Design review of a nanobody against a Haloferacales winged helix-turn-helix protein

The target is a winged helix-turn-helix domain-containing protein from Haloferacales.

Target sequence: MSETWDAAGYIASSRYRLAVCKLLARNGPDLPSRIAEELDLAQPHVSRALSELRERDIVELLVPESQQKGRLYGLTGDGQAALARLRGQAVNVEFVDESRFPHANLLDYLLDAHESELRLAISHHEDRTDVYLAADAAARTHDEESISSLVASLETDGCDGVESSVVGRTTFVVRGLEGATLVQLPTDCDEDVFLSLERGADVSVESFVENCQAHLSTEN

Starting nanobody, numbered sequentially along the chain: EVQLVESGGGLVQPGGSLRLSCAASDYDDSIVGMGWYRQAPGKGREFVAAIFWGIYTYYADSVKGRFTISRDNSKNTVYLQMNSLRAEDTAVYYCAAAEEGAGDPNYWGQGTQVTVSS

Structure prediction before any mutation:
Amino acid sequence: MSETWDAAGYIASSRYRLAVCKLLARNGPDLPSRIAEELDLAQPHVSRALSELRERDIVELLVPESQQKGRLYGLTGDGQAALARLRGQAVNVEFVDESRFPHANLLDYLLDAHESELRLAISHHEDRTDVYLAADAAARTHDEESISSLVASLETDGCDGVESSVVGRTTFVVRGLEGATLVQLPTDCDEDVFLSLERGADVSVESFVENCQAHLSTEN
Amino acid sequence: EVQLVESGGGLVQPGGSLRLSCAASDYDDSIVGMGWYRQAPGKGREFVAAIFWGIYTYYADSVKGRFTISRDNSKNTVYLQMNSLRAEDTAVYYCAAAEEGAGDPNYWGQGTQVTVSS
Repeated sequence: MSETWDAAGYIASSRYRLAVCKLLARNGPDLPSRIAEELDLAQPHVSRALSELRERDIVELLVPESQQKGRLYGLTGDGQAALARLRGQAVNVEFVDESRFPHANLLDYLLDAHESELRLAISHHEDRTDVYLAADAAARTHDEESISSLVASLETDGCDGVESSVVGRTTFVVRGLEGATLVQLPTDCDEDVFLSLERGADVSVESFVENCQAHLSTEN
Repeated sequence: EVQLVESGGGLVQPGGSLRLSCAASDYDDSIVGMGWYRQAPGKGREFVAAIFWGIYTYYADSVKGRFTISRDNSKNTVYLQMNSLRAEDTAVYYCAAAEEGAGDPNYWGQGTQVTVSS
């Protein structure tokens, strides 16, 4: 009788194993010290997570065991498959009014400058999701399940996925859907902000994003 | 000590639906994952679905698309919505929970019977 988590559960049951696997999937093979720096984690936690993941064949050392420098780790094929089975889902969705949304300055800006375009704003953390519905959007049926599906689909489309040594990291993503324009703004290492705007809004994307980011940075 | 209590099992016709609940008593922050296993007569326990950190879900291939796992805002109750039930889903369903970092579930419920029969 096997009562163990399979590889997906093993990855998900530790914040360190999960973070390391997500980073390796996003950026490709990397060194323990660079993983720790990127994740803002203590290197011993990263090294322990890598060791645990290697014992389960979820990651592999890509250089000879005797090599002391440049110990490059990567996800195995099984590790990539296991991580792909995990779906981000906003289980703790809470619909909030203007006063309870975590980014008050951002929401004030949006309601002042973009009231007719804003459909909803989402602050998505690992363990909770706060949703502000604009008044016009509130006339439509939005529920926890629809928000959870939306957020899950956006995470699987690689909201953390693009980095180039030439041009740097993703700082925002814009998606045009048939019914809305979605803007994704990573804020902290554990939060994404999603903004849904009416389709066809006449907005300069760069100016809009710069303004939103400015209001996110001043909310502390 | 965390204790898990399942409810919601019963008899249902093929194609029907059931919703299982698992309440965790004496919950603490060290519990990061909760999920469901099932055991048919004469077989070992098999994984069904799990949710970690309130966000990350995954499912056994045999139930994907038919079952949905979720957790309430109190973080002490997990649900399994089972739709399009088949005879092969007949089993005792066990709630399981894990502390952070564990390689295996640490806590188990007593089980609730689900029977899919005409």

Every structure and every effect on binding described here comes from computation, not from an experiment.

Per the model, G54Y probably impairs recognition of the target. Neither the glycine nor the tyrosine at this CDR2 position makes a lasting contact with the target, so the contacts do not explain the loss. The starting nanobody remains the parent sequence, the best design so far, on which each candidate is built.

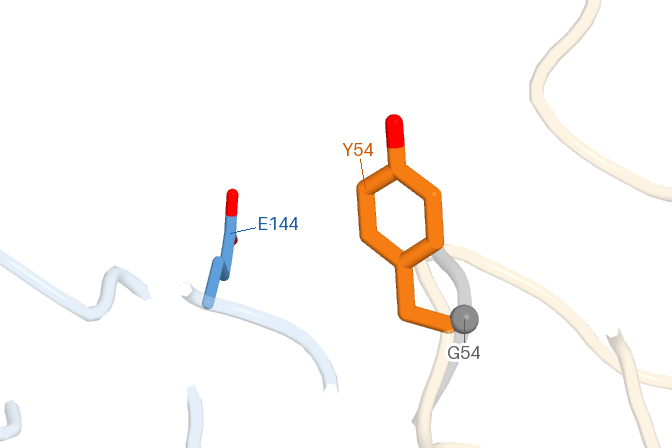
G54Y near target E144, with the old binder laid onto the new pose, the old side chain gray, the new one orange and the target blue. Each close-up shows one of several predicted models, with close polar atoms joined by dashes; some don't hold up in repeat predictions, and the text doesn't count them.

The target is predicted to associate less readily with the F52L variant than with the parent sequence. In CDR2, F52 rests against target W5, G9, A12 and S13. With leucine, the binder cannot be placed reliably, perhaps because the smaller side chain covers this patch poorly. F52 stays.

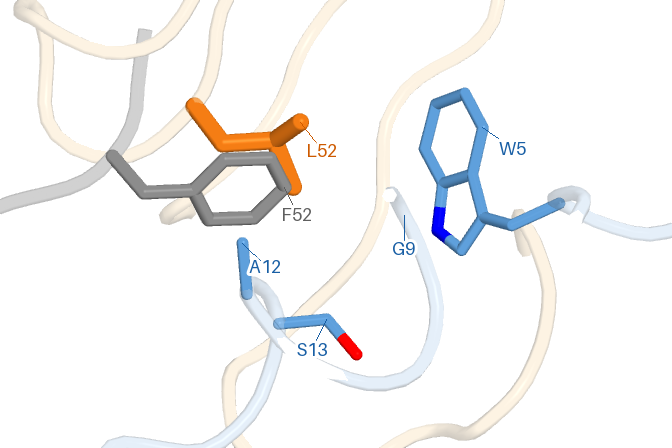
F52L with target W5, G9, A12 and S13.

Carrying I55G/G103F, the binder forms a weaker predicted interaction than the parent sequence does. Beforehand, I55 in CDR2 only grazes target R87 and G88, and G103 in CDR3 only grazes target W5, Y10 and R56. The candidate yields no trustworthy complex, and neither swap can be blamed alone. Both are dropped.

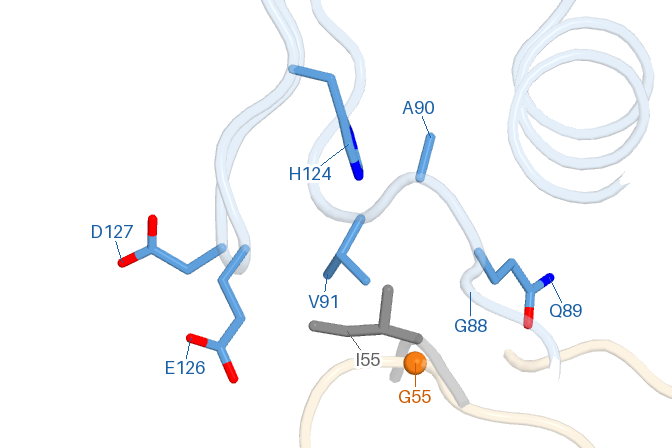
I55G with target G88, Q89, A90, V91 and E126.

Bottom line on F52T: much poorer predicted binding. The ring that lies on target W5, G9, A12 and S13 is gone, and the binder's placement becomes uncertain. Threonine is smaller and more polar than leucine and costs more, which suggests that this patch needs a broad hydrophobic surface. F52 is kept.

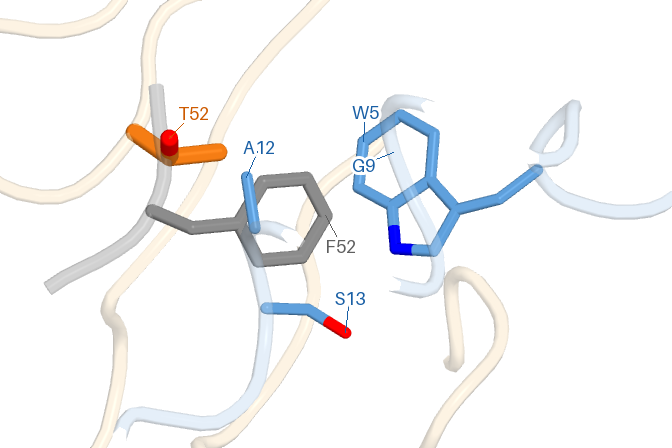
F52T with target W5, G9, A12 and S13.

Consider G103Y, which tends to leave modelled binding alone. Where glycine makes only glancing contact, the tyrosine lies against target Y10 and E52 and hydrogen-bonds to the latter. The added contacts bring no clear net gain, so the parent sequence stands.

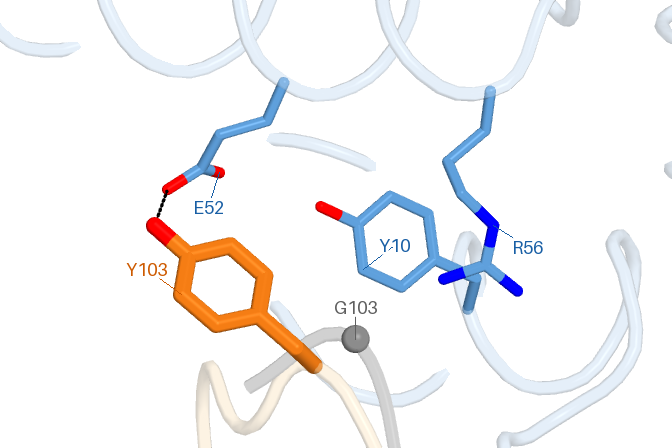
G103Y with target Y10, E52 and R56.

Per the model, I55F probably leaves recognition of the target intact. Isoleucine's light touch gives way to contact with target G88, Q89, A90, H124 and E155, including a main-chain hydrogen bond with Q89. Covering more surface appears insufficient here, and the swap is not kept.

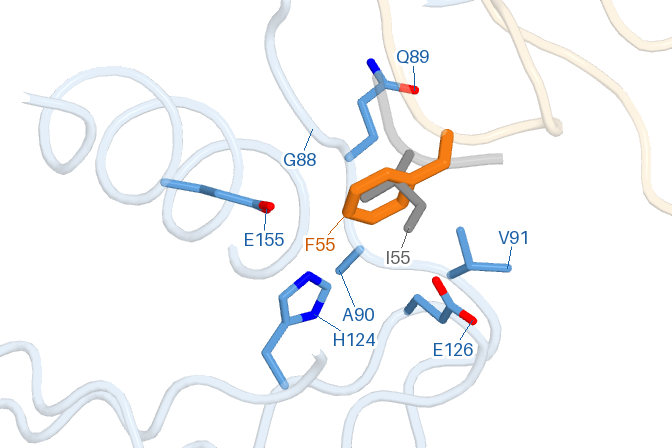
I55F with target G88, Q89, A90, H124 and E155.

The I55K variant is predicted to associate with the target more readily than the parent sequence. Unlike isoleucine, the lysine lies along target Q89, V91 and E126, forming a main-chain hydrogen bond with Q89 and another bond to the E126 backbone. Phenylalanine also makes the Q89 bond, so the advantage may come from a long, positive side chain reaching an acidic region. Elsewhere, binder G103 gains a main-chain bond with target W5, while binder Y37 and P105 lose contacts with target T4. I55K is carried forward.

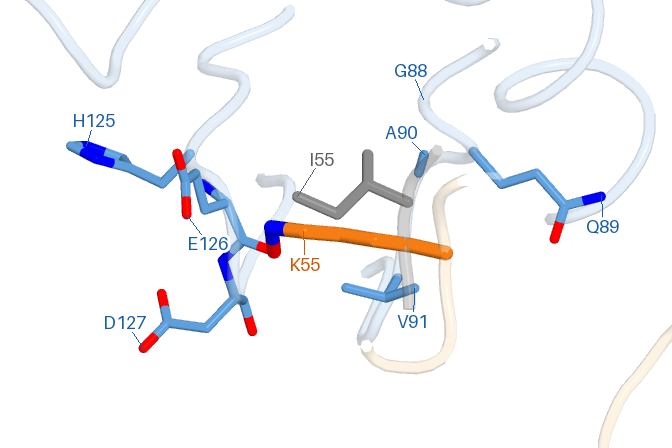
I55K with target Q89, V91, E126 and D127.

Carrying A98E, the binder forms a predicted interaction that roughly matches that of the parent sequence. This CDR3 position still rests on target W5 and now hydrogen-bonds to it. Among other shifts, binder K55 gains a salt bridge to target D127, but binder E100 loses its hold on target R15, salt bridge included. Gains and losses may cancel, and A98 stays.

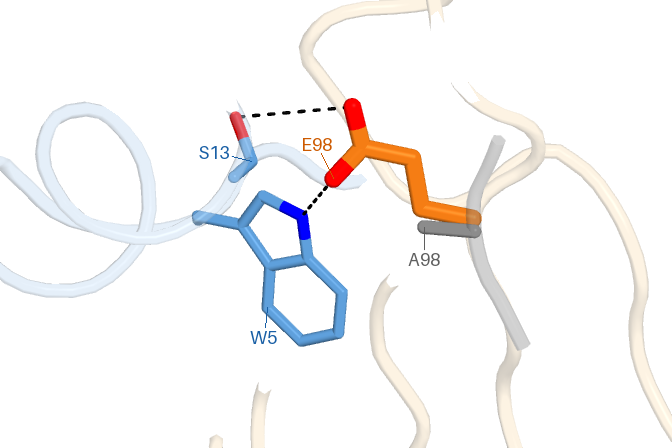
A98E with target W5 and S13.

Bottom line on W53F/G54W: poorer predicted binding. In the parent sequence, W53 of CDR2 hydrogen-bonds to the backbone of target A12 and leans on target R15. Phenylalanine lacks the ring NH and keeps no stable contact. The new W54 takes over both interactions and also touches target S14, while binder G103 loses its bond with target W5. Moving the tryptophan seems an imperfect substitute, though the two effects cannot be separated. Neither swap is kept.

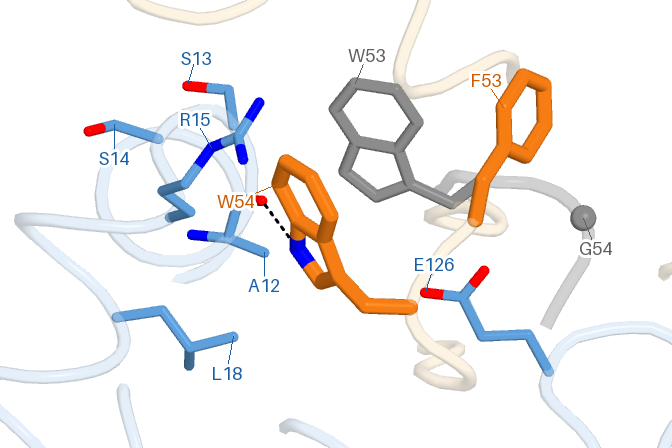
W53F/G54W with target A12, S13, S14 and R15.

Consider K55V, which tends to worsen modelled binding. Valine gives up the contacts with target Q89, V91 and E126 and touches target S148 instead. Binder G103 again loses its bond with target W5, and new contacts, including a salt bridge from binder D104 to target R56, apparently do not compensate. The result fits a preference for reach and charge at this position, and K55 stays.

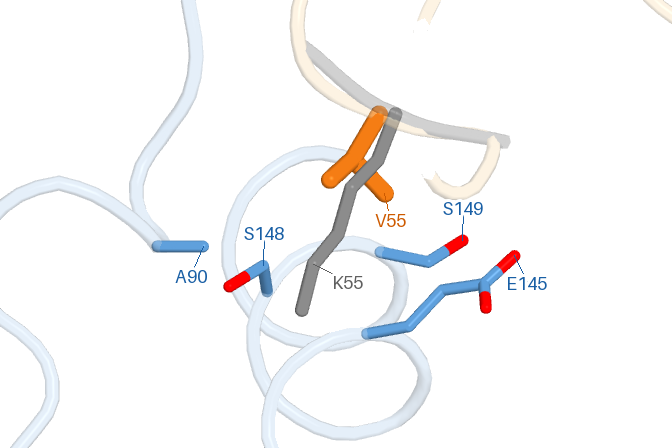
K55V with target A90, E145, S148 and S149, the old binder laid onto the new pose.

Per the model, Y58F/G103Y probably impairs recognition of the target. Without its hydroxyl, the CDR2 ring at 58 still sits on target A8, G9, R85 and L86, but loses the contact with target D6 and the hydrogen bond to the G9 backbone. Binder position 103 trades its main-chain bond with target W5 for contact with target Y10. Either loss could matter, since G103Y was neutral only in a parent sequence that lacked the W5 bond. Both swaps are dropped.

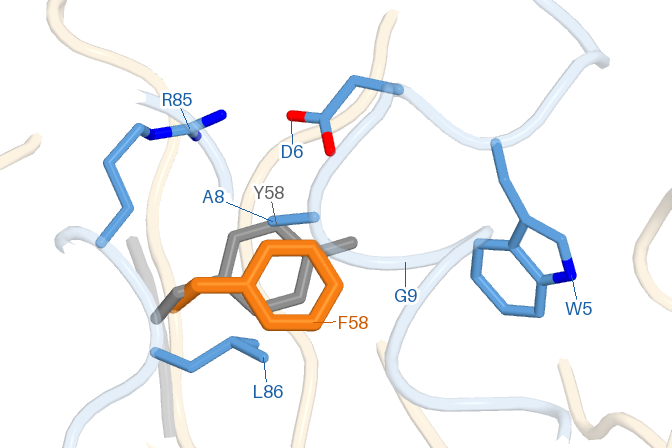
Y58F with target D6, A8, G9, R85 and L86.

The target is expected to associate more readily with the D104S variant than with the parent sequence. The CDR3 aspartate rests on target T4, whereas serine only brushes target E3, T4 and W5. Binder Y37 gains contact with target E3, and the backbone bond of binder A102 moves from target S13 to W5. Removing a negative charge near E3 may help the loop settle against the target's N-terminal segment. D104S joins the parent sequence.

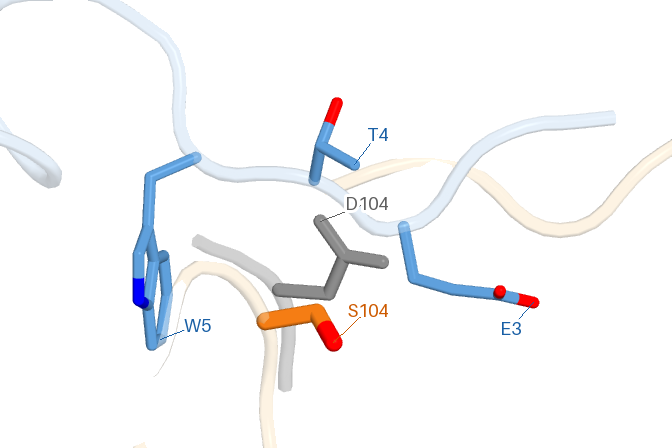
D104S with target E3, T4 and W5.

Carrying F52I, the binder forms a far weaker predicted interaction than the parent sequence does. Isoleucine still reaches target G9 and A12 but misses W5 and S13, and binder Y37 loses its bond to the backbone of target E3. Hydrophobicity alone seems unable to replace the wide, flat ring, so F52 remains.

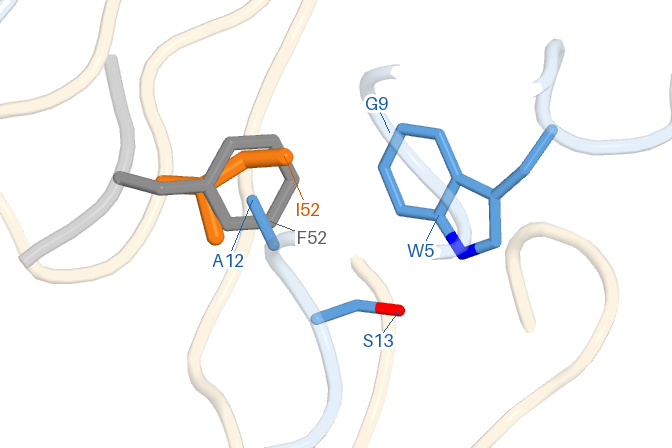
F52I with target W5, G9, A12 and S13.

Bottom line on G101P: much poorer computed binding. This CDR3 glycine forms a main-chain hydrogen bond with target S13, whereas proline merely skims target S13 and R17. Proline has no backbone NH and restricts the loop's shape, and either could explain the loss. Binder Y37 and Y58 also lose packing against target E3 and G9, respectively. G101 is kept.

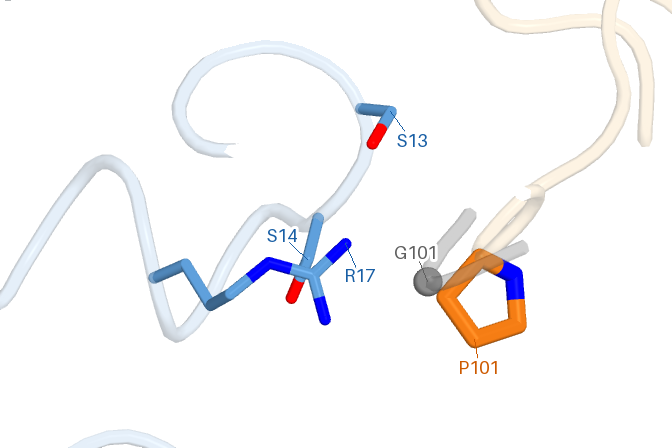
G101P with target S13, S14 and R17.

Consider A102N, which tends to leave predicted binding unchanged. This CDR3 residue keeps its backbone hydrogen bond to target W5 and adds one to target S13. Both use the binder's main chain, which may be why the side-chain change matters little. A102 stays.

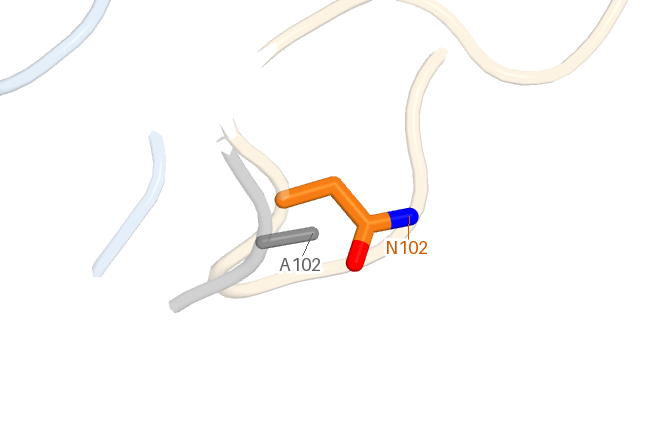
A102N, with no target residue close enough to be drawn.

Per the model, Y56I/Y58N probably enhances recognition of the target. In CDR2, Y56 touches target L18 and G88 and hydrogen-bonds to target K22, whereas isoleucine sits against target L86. At binder position 58, ring contacts with target A8, G9, R85 and L86 give way to a hydrogen bond with target D6.

The effects spread: binder A50 meets target W5, binder D61 forms a salt bridge with target R85, and binder A102 regains its bond to target S13. Binder K55 loses its bonds to target Q89 and E126 and its contact with V91. The smaller side chains may let the binder reseat, but neither swap can take the credit alone. Both are carried forward.

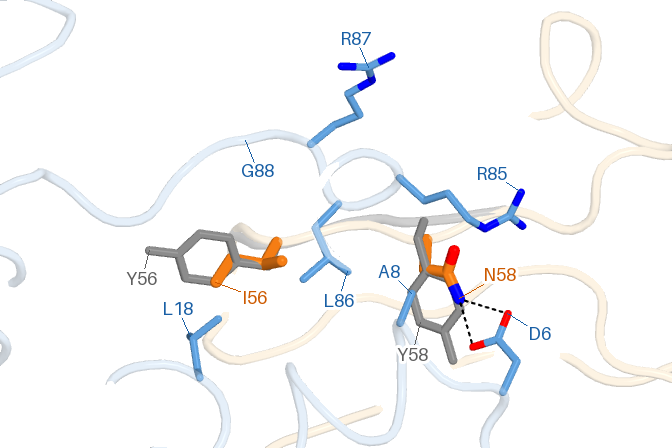
Y56I/Y58N with target D6, A8, L18, R85 and L86, the old binder laid onto the new pose.

The S104D variant is predicted to associate with the target far less readily than the parent sequence. Both side chains rest on target T4, but with aspartate, binder A102 and G103 lose their backbone bonds to target W5 and bond instead to target R17 and R56, respectively. This again suggests that aspartate here disfavors the seating of CDR3 against W5. S104 stays.

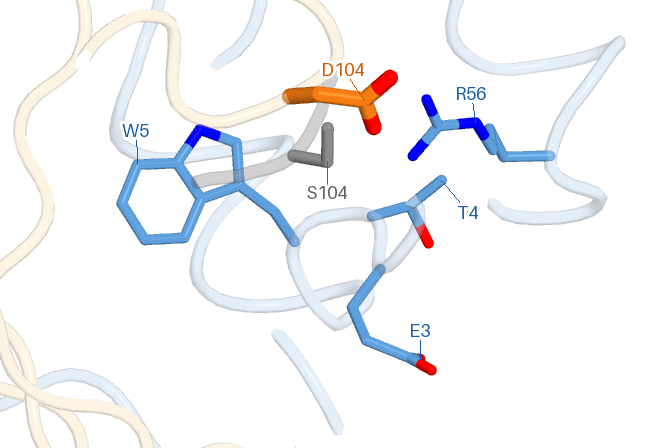
S104D with target E3, T4, W5 and R56.

The best design overall carries I55K/Y56I/Y58N/D104S. It is predicted to bind far better than the starting nanobody, and its interface is modelled with confidence.

Final sequence: EVQLVESGGGLVQPGGSLRLSCAASDYDDSIVGMGWYRQAPGKGREFVAAIFWGKITNYADSVKGRFTISRDNSKNTVYLQMNSLRAEDTAVYYCAAAEEGAGSPNYWGQGTQVTVSS

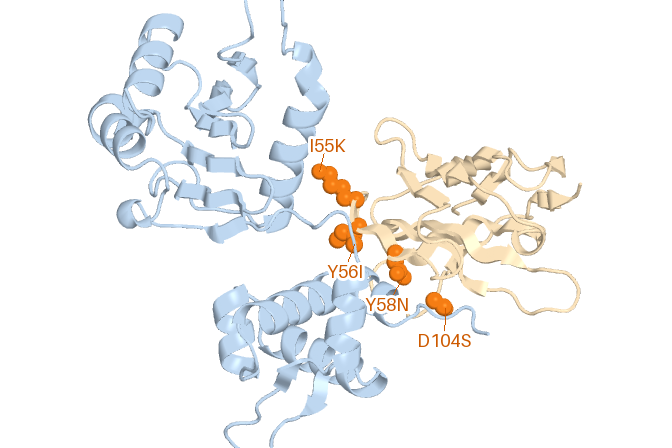
The whole final complex, with the target pale blue, the binder pale orange and the side chains of I55K/Y56I/Y58N/D104S as orange spheres.

The predictions favor a binder centered on the target's N-terminal stretch, from E3 to R17. Binder F52 supplies a flat aromatic surface over target W5, G9, A12 and S13, with binder A50, A98 and P105 also gathered around W5. Binder W53 offers a large ring with a hydrogen-bond donor for target A12, and acidic E100 pairs with target R15. CDR3 holds target W5 and S13 through its main chain, which favors glycine at 101 and small, neutral serine at 104. Alanine and asparagine serve about equally at 102, and larger residues at 103 show no benefit.

Around that core, framework Y37, R45 and W108 meet target E3, while binder T57, Y59 and D61 hold target R85 and R87. The predictions prefer aliphatic I56 and small, polar N58 as a pair over the tyrosines. Lysine is the best residue tried at 55, although its contacts fade in the final complex, leaving its value there uncertain. The swaps to avoid are smaller, non-aromatic residues at 52, proline at 101, aspartate at 104 and probably bulky rings at 54. Extra contacts alone are a poor guide to predicted binding, so each swap is best judged along with what it shifts elsewhere in the interface.